# Substitutions in an antibody Fv against a MaoC-like protein

The binder covers a patch of β-strands and an adjoining Gln-Ala-Gly-Gly-Asn loop on its target, a MaoC-like domain-containing protein from Eubacteriales. All structures and effects on binding described here come from computation, with no experiment behind them.

Target sequence, possibly one domain of the protein: MKYALLQTVEAGASLIPVVKHLNQDKIDMFGVLSGATGSVHVDPVYCANSPFKTTLAHGFLTMAYASEMMELNFGMDWATSGEIEVKFIGQAHPGDTVLTQGTVTKAEERENGLYVECALTVLNQAGGNVMVGTASLIKKK

Starting Fv: VH: QVQLQQWGAGLLKPSETLSLTCAVYGGSISGYNWSWIRQPPGKGLEWIGEILVNAIKLYNPSLKSRVTMSVDTSKNQFSLKVSSVTAADTAVYFCARRLSESYAMAVWGKGTTVTVSS VL: QSVLTQPPSASGTPGQRVSISCSGSSSLSDESYVWWYQQLPGTAPKLLIFSNNKRPSGVPDRFSGSKSGTSASLAISGLRSEDEADYYCAAWDMSETMTVFGTGTKVTVL

Backbone model:
């Protein structure tokens, strides 16, 4: 099933979440496809001597999971009118499992549809914060 | 050095609403996750829920229909409400801060005893 | 509905080693982190172990943690009378999106 679509769009509603397991192969693949092959992402020896201690997932990889969650919940309306703003406030590493979560914070009627605003977070398998953000879209009638 | 102080009504009748507040001293409430935990007399710890850094709220599924949490950043406080209480809600209620390094609830309030009369 | 199961009690004499198990096939996996909390009577829990086997500053090295798959263990070596307390494991349950505490173990020093 490509889209599950959030059935009740009102302030306080929880979005359908997205769960991803990270490994170095996925991080390396994202690096190659995006051109972001810096040592902090792909070189475990370099990272062992850094404050991070291990390689890191790219911030934009975790942002892609937020975009995936928005598309799962809102379908084409996300694609046509979506906006997202994020802050990268923690790290994700190979071996982590990350959970992308969201809540509707506004649902306001407009001439061309329902304006929807959501709060977003990406959590690791310890419940620790990796990324937070906001997203908005117009849900057409 | 962050410290948590908590307060609220300690004696309730069945069907009333439990309301507790936790104030944060020595640090900002913004930018952290904040938890509520309870412990019935002689029993174990039960996680009630957590307010995430961006105000997303996660609730224990078994309590979700009756629990509301909120944050007041201007007062540096967060709060718990549990509606329609029964004797099963009698417990010591704790607030806690989740640390970013250990991801643990490492800073705890001293607890507020709540008794629901029969 | 997720449960981390601990023995209800454990005991030892001063100087002995006591181990406490924590298991939960639905809440623990190879990727999970386990925390341990010590609770002295009438007080809030105190963090004892984080990230399976790490000690916060101020926790003596006679407390140690380990984890394998869906099972974790806390060990107290050189048992002392001040170690008489309740001990709880905890983990984040991804499927339930909640922290789960273990059922608790009362340690008695004989």
């Amino acid at each position: 099933m490509k889209y599950a679509l959030l059935q009740t769009v009102e302030a306080g509603a929880s979005l359908i979440p997205v769960v991803k397991h990270l490994n170095q192969d996925k991080i390396d693949m994202f690096g190659v496809l995006s051109g972001a092959t810096g040592s902090v992402h792909v070189d475990p020896v370099y990272c062992a001597n850094s404050p991070f201690k291990t390689t890191l997932a790219h911030g934009f990889l975790t942002m892609a999971y937020a975009s995936e969650m928005m598309e799962l919940n809102f379908g084409m309306d996300w694609a046509t009118s979506g906006e997202i703003e994020v802050k990268f406030i923690g790290q994700a590493h190979p071996g982590d499992t990350v959970l992308t979560q969201g809540t509707v914070t506004k649902a306001e009627e407009r001439e061309n549809g329902l304006y929807v605003e959501c709060a977003l977070t990406v959590l690791n398998q310890a419940g620790g914060n990796v990324m937070v953000g906001t997203a908005s879209l117009i849900k057409k009638k | 050095q962050v410290q948590l102080q908590q307060w609220g009504a300690g004696l309730l009748k069945p069907s009333e609403t439990l309301s507790l507040t936790c104030a944060v001293y020595g640090g900002s409430i913004s930018g952290y996750n904040w938890s509520w935990i309870r412990q019935p007399p002689g029993k174990g710890l039960e996680w009630i829920g957590e307010i995430l850094v961006n105000a997303i709220k996660l609730y224990n599924p078994s309590l979700k229909s009756r629990v509301t949490m909120s944050v007041d950043t201007s007062k540096n406080q967060f709060s718990l409400k549990v509606s329609s209480v029964t004797a099963a809600d009698t417990a010591v209620y704790f607030c806690a801060r989740r640390l970013s390094e250990s991801y643990a609830m490492a800073v705890w309030g001293k607890g507020t005893t709540v008794t629901v009369s029969s | 509905q997720s449960v981390l199961t601990q023995p209800p009690s454990a005991s030892g004499t001063p100087g002995q080693r006591v181990s406490i198990s924590c298991s939960g096939s639905s809440s623990l996996s190879d990727e999970s982190y386990v925390w341990w909390y010590q609770q002295l009577p009438g007080t809030a829990p105190k963090l004892l172990i984080f990230s399976n086997n790490k000690r916060p500053s101020g926790v003596p090295d006679r407390f140690s943690g380990s984890k394998s798959g869906t099972s974790a263990s806390l060990a107290i070596s050189g048992l002392r009378s001040e170690d008489e307390a309740d001990y709880y494991c905890a983990a984040w349950d991804m499927s339930e999106t909640m922290t789960v505490f273990g059922t608790g173990t009362k340690v008695t020093v004989l």

Binder residues carry H: for the heavy chain or L: for the light chain, and target residues have no prefix. Numbering runs sequentially along each chain instead of following an antibody scheme.

At the start, CDR-H2 lies across the strand from Ala119 to Leu123, while CDR-H1, CDR-H3, CDR-L1 and CDR-L3 gather around the loop from Gln125 to Asn129. Each variant is built on the best design so far, called the working design, and compared with it.

Variant 1. Against the target, H:N33T is predicted to perform far worse than the working design. H:Asn33 in CDR-H1 hydrogen-bonds to Asn129, and with threonine there the complex cannot be modelled reliably. Threonine is also polar, but it is shorter and β-branched, so its hydroxyl may be unable to reach the same partner. H:Asn33 stays.

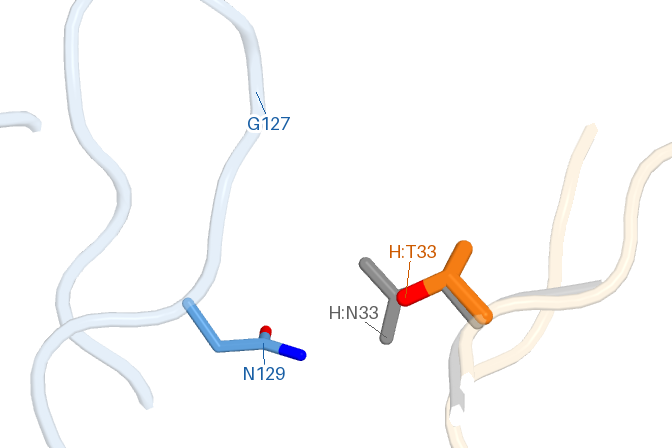
H:N33T overlaid on the earlier design's pose near Gly127 and Asn129, with the old side chain gray, the new one orange and target residues blue. Throughout, dashed lines are the polar contacts of just the one model drawn; some don't hold up in repeat predictions, and the text doesn't count them.

Variant 2. Swapping in L:T99H is expected to make the Fv a stronger binder. L:Thr99 in CDR-L3 has no consistent target contact, and histidine only grazes Ala126. More happens elsewhere: H:Arg98 gains a hydrogen bond to the Gly127 backbone, H:Val53 meets Ile89, and Leu123 trades contact with H:Leu52 for L:Trp92. The benefit may therefore be indirect, with histidine adjusting how the Fv sits around the loop. L:T99H joins the working design.

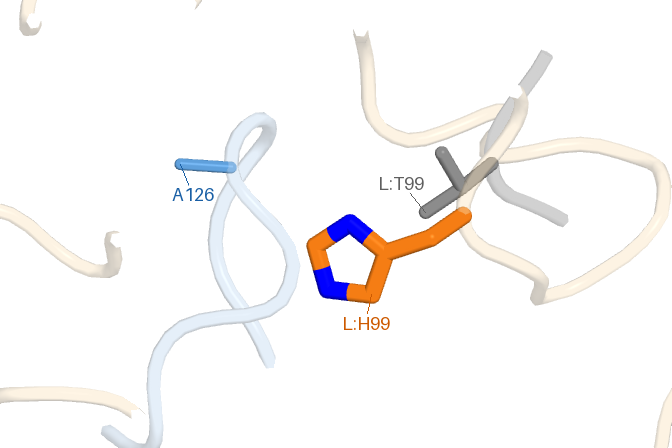
L:T99H beside target Ala126.

Variant 3. With H:V53W, predicted affinity for the target falls. H:Val53 in CDR-H2 rests against Ile89, and tryptophan keeps that contact while extending to Val132. The contacts alone do not explain the decline, though the bulky indole may be awkward to accommodate. H:Val53 is retained.

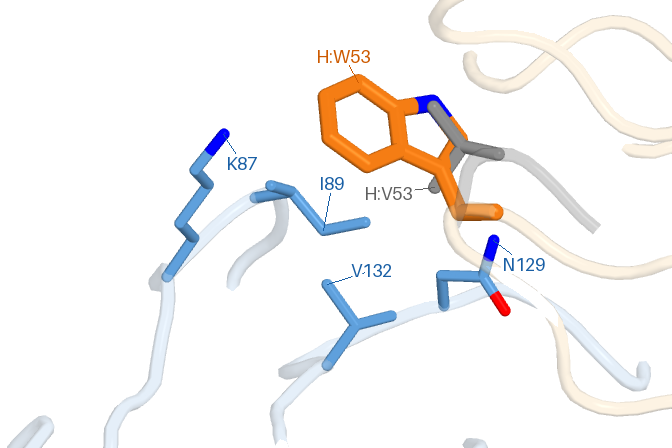
H:V53W with target Lys87, Ile89, Asn129 and Val132.

Variant 4. With H:R98N in place, modelled binding falls sharply. H:Arg98 in CDR-H3 hydrogen-bonds to the backbone of Ala126 and Gly127, whereas the asparagine variant has no dependable placement on the target. A loop of small residues leaves its backbone accessible to arginine's long, hydrogen-donating side chain, and asparagine is probably too short to stand in. The substitution is dropped.

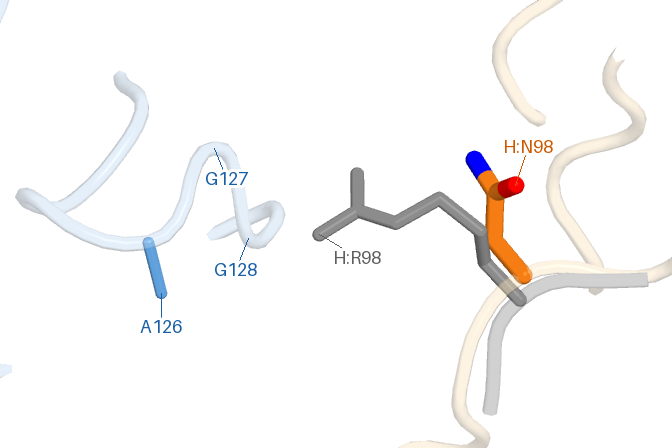
H:R98N overlaid on the earlier design's pose, with target Ala126, Gly127 and Gly128.

Variant 5. The H:Y103V variant is predicted to fare much worse than the working design. H:Tyr103 in CDR-H3 hydrogen-bonds to Asn124 and lies against that residue, Ala126 and Gly128. With valine, the binding geometry is too uncertain to assign contacts. Valine lacks both the hydroxyl and the broad ring that suits a glycine-rich surface, and either loss could matter. H:Tyr103 stays.

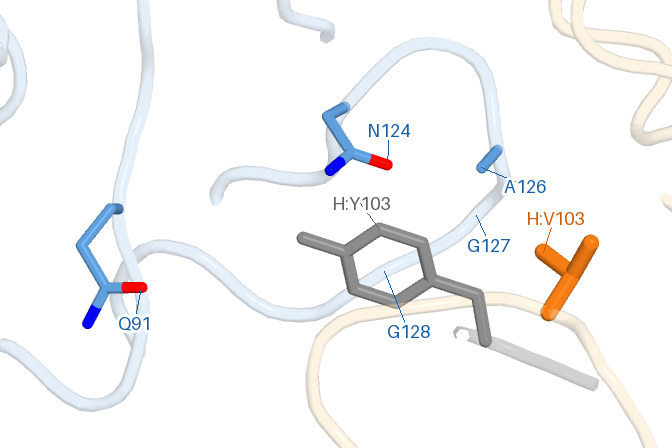
H:Y103V overlaid on the earlier design's pose, with target Gln91, Asn124, Ala126, Gly127 and Gly128.

Variant 6. Swapping in H:L52I is expected to leave the Fv about as good a binder. H:Leu52 in CDR-H2 sits against Thr121, while isoleucine brushes Thr121, Leu123, Asn129 and Val132. These side chains share size and hydrophobicity, so diffuse light contact may compensate for the closer packing. The working design keeps leucine.

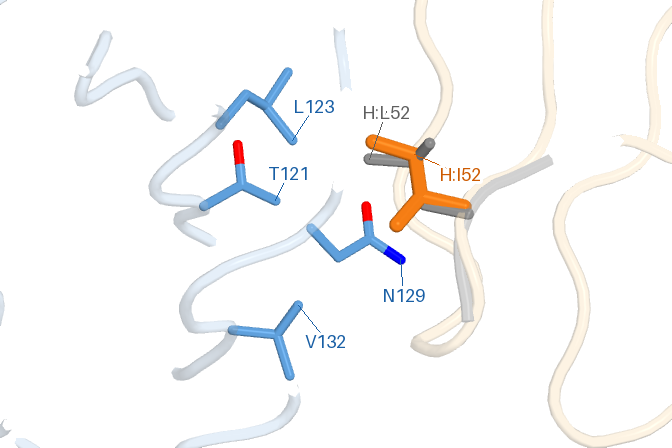
H:L52I among target Thr121, Leu123, Asn129 and Val132.

Variant 7. With H:V53A, computed affinity drops. Valine's packing against Ile89 gives way to glancing contact with Ile89 and Asn129, although L:Met94 picks up Val98 elsewhere. Alanine seems too small to fill the space. Since tryptophan also scores worse, an intermediate size appears to suit this position, and H:Val53 remains.

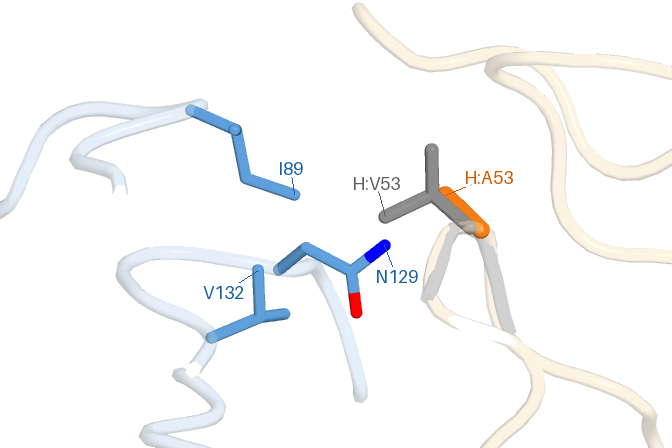
H:V53A with target Ile89, Asn129 and Val132.

Variant 8. With L:H99W in place, predicted binding falls steeply. L:His99 only just reaches Ala126, yet replacing it with tryptophan leaves no trustworthy model of the complex. Histidine outperforms both the smaller threonine and the larger tryptophan, which suggests a limited space that an imidazole fits and an indole overfills. L:His99 is kept.

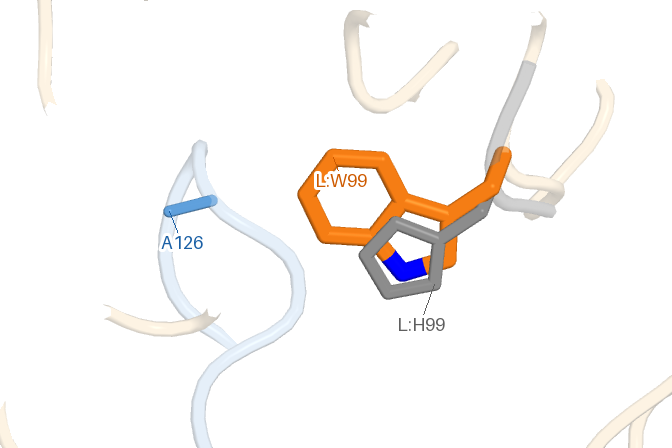
L:H99W beside target Ala126.

Variant 9. Against the target, H:I56P is predicted to outperform the working design. H:Ile56 in CDR-H2 covers Ala119, Leu120 and Thr121, and proline adds Gln101 and Gly102 to these. Its neighbours rearrange: H:Leu52 moves from Thr121 to Asn129, H:Ala55 replaces H:Asn54 against Val132, and H:Val53 leaves Ile89. Proline restricts the backbone and may hold CDR-H2 in a shape that matches the strands. H:I56P is carried forward.

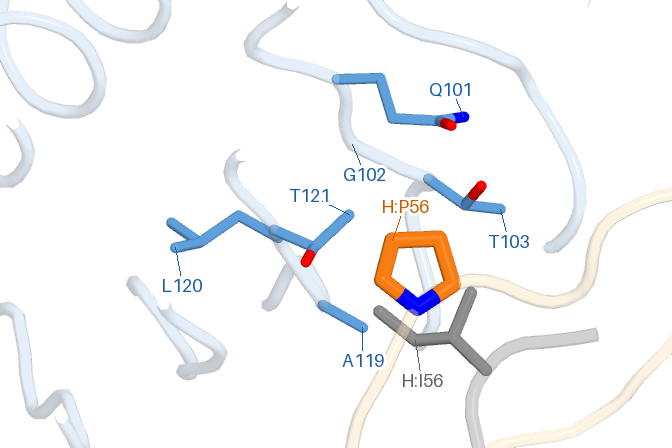
H:I56P with target Gln101, Gly102, Thr103, Ala119, Leu120 and Thr121.

Variant 10. Swapping in H:A55G is expected to leave a weaker binder. H:Ala55 in CDR-H2 leans on Val132, but glycine makes no lasting target contact, and the adjacent H:Pro56 loses Gly102, Ala119 and Leu120. Removing the methyl group probably costs hydrophobic contact and loosens the backbone that positions the proline. H:Ala55 stays.

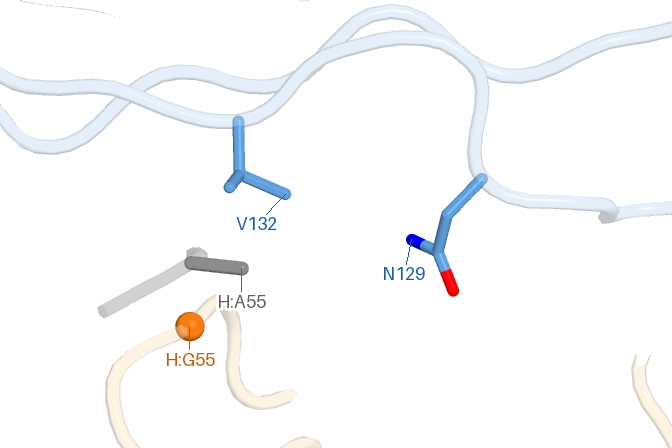
H:A55G near target Asn129 and Val132.

Variant 11. With L:W92F, predicted affinity rises. In CDR-L3, phenylalanine preserves tryptophan's packing against Gln125, Ala126 and Gly127 but gives up Leu123. Meanwhile the L:Glu31 backbone hydrogen bond to Gln125, seen at the start, returns, L:Met94 gains Val98, and L:Thr97 meets Leu99. The smaller ring may let the light chain settle closer while still covering the loop. L:W92F enters the working design.

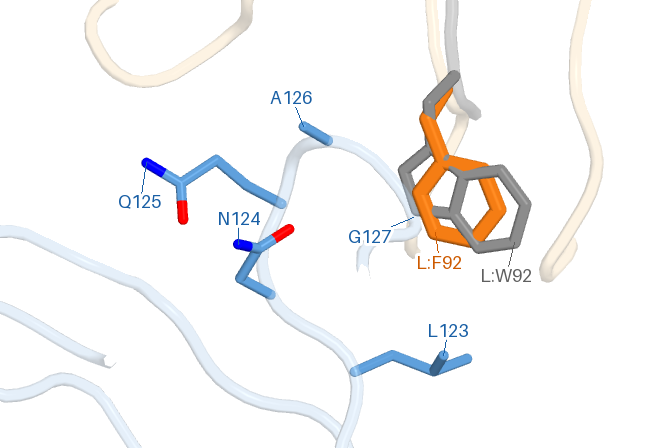
L:W92F along the target segment from Leu123 to Gly127.

Variant 12. With H:N54D in place, modelled binding stays roughly level. H:Asn54 in CDR-H2 hydrogen-bonds to the Leu120 backbone in the starting Fv, but by now it only skims Val132 and Gly133, as does aspartate. So loose a contact plausibly tolerates a negative charge on a side chain of similar shape. Asparagine is retained.

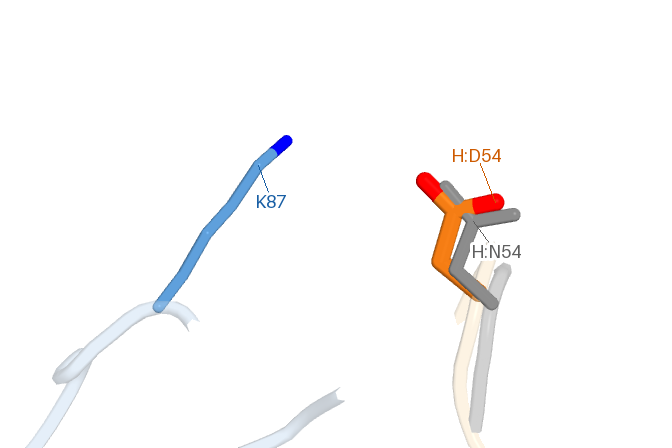
H:N54D with target Lys87.

Variant 13. The H:P56L variant is predicted to do worse than the working design. Leucine still covers Ala119, Leu120 and Thr121, exchanging Gln101 for Gly102 and Thr103. H:Leu52 returns from Asn129 to Thr121, H:Asn54 recovers Val132 and its hydrogen bond to the Leu120 backbone, and H:Arg98 loses its bond to the Gly127 backbone. CDR-H2 thus resembles its earlier isoleucine arrangement, supporting the idea that proline contributes through loop shape. H:Pro56 stays.

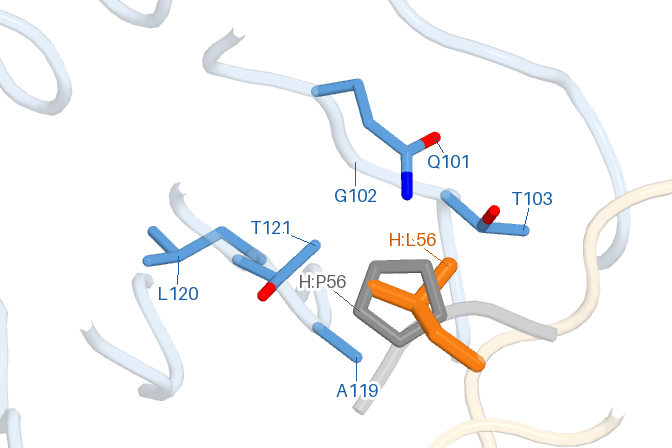
H:P56L with target Gln101, Gly102, Thr103, Ala119, Leu120 and Thr121.

Variant 14. Swapping in L:E31H is expected to give a binder of similar strength. L:Glu31 in CDR-L1 hydrogen-bonds to target Thr97 and rests against Gln125, whereas histidine lies against Gly95. Both make the backbone hydrogen bond to Gln125. Elsewhere, H:Pro56 loses Gln101, L:Phe92 loses Gln125 and L:Met94 loses Val98. The level outcome is not obvious from these losses, though the preserved backbone bond may matter more than the side chain. L:Glu31 is kept.

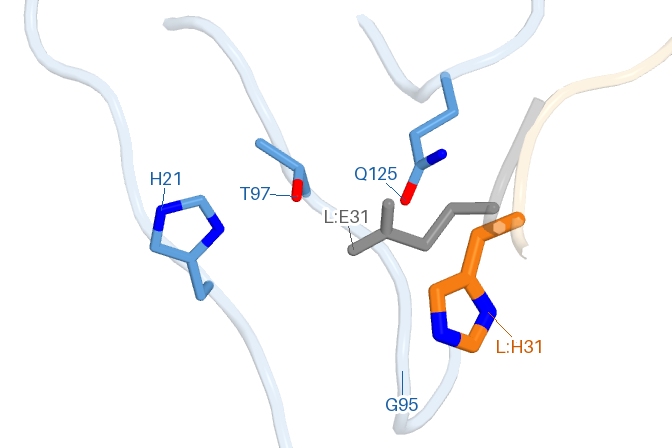
L:E31H with target His21, Gly95, Thr97 and Gln125.

The best design of the series combines H:I56P, L:W92F and L:T99H. It is predicted to bind far better than the starting Fv, and its interface is modelled with confidence.

Final Fv: VH: QVQLQQWGAGLLKPSETLSLTCAVYGGSISGYNWSWIRQPPGKGLEWIGEILVNAPKLYNPSLKSRVTMSVDTSKNQFSLKVSSVTAADTAVYFCARRLSESYAMAVWGKGTTVTVSS VL: QSVLTQPPSASGTPGQRVSISCSGSSSLSDESYVWWYQQLPGTAPKLLIFSNNKRPSGVPDRFSGSKSGTSASLAISGLRSEDEADYYCAAFDMSETMHVFGTGTKVTVL

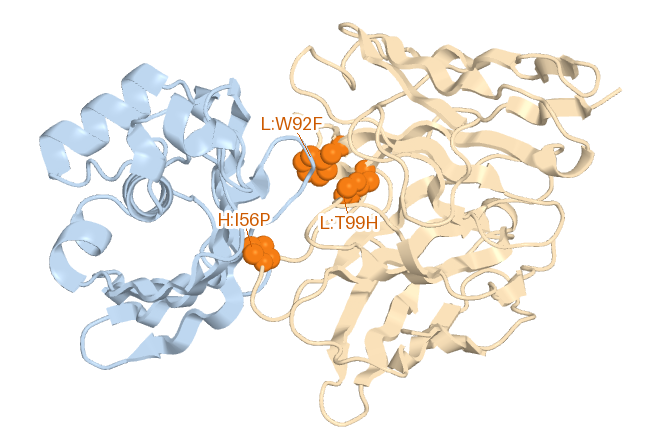
The final complex, with the target pale blue, the binder pale orange and side chains that differ from the start as orange spheres.

The predictions favor a binder that holds the target's Asn124 to Asn129 segment through well-placed hydrogen bonds: the amide of H:Asn33 to Asn129, the long H:Arg98 to the loop backbone, and the aromatic H:Tyr103 to Asn124. The shorter replacement tried at each carries a large predicted cost. On the light-chain side of the loop, modest rings are preferred, with L:Phe92 and L:His99 each ahead of tryptophan.

Over the strands, the models favor compact nonpolar residues: valine at H:53, alanine at H:55 and rigid proline at H:56. Isoleucine at H:52, aspartate at H:54 and histidine at L:31 are tolerated without clear gain. The predictions argue against tryptophan or alanine at H:53, glycine at H:55 and open-chain leucine or isoleucine at H:56, even where a replacement reaches more of the target.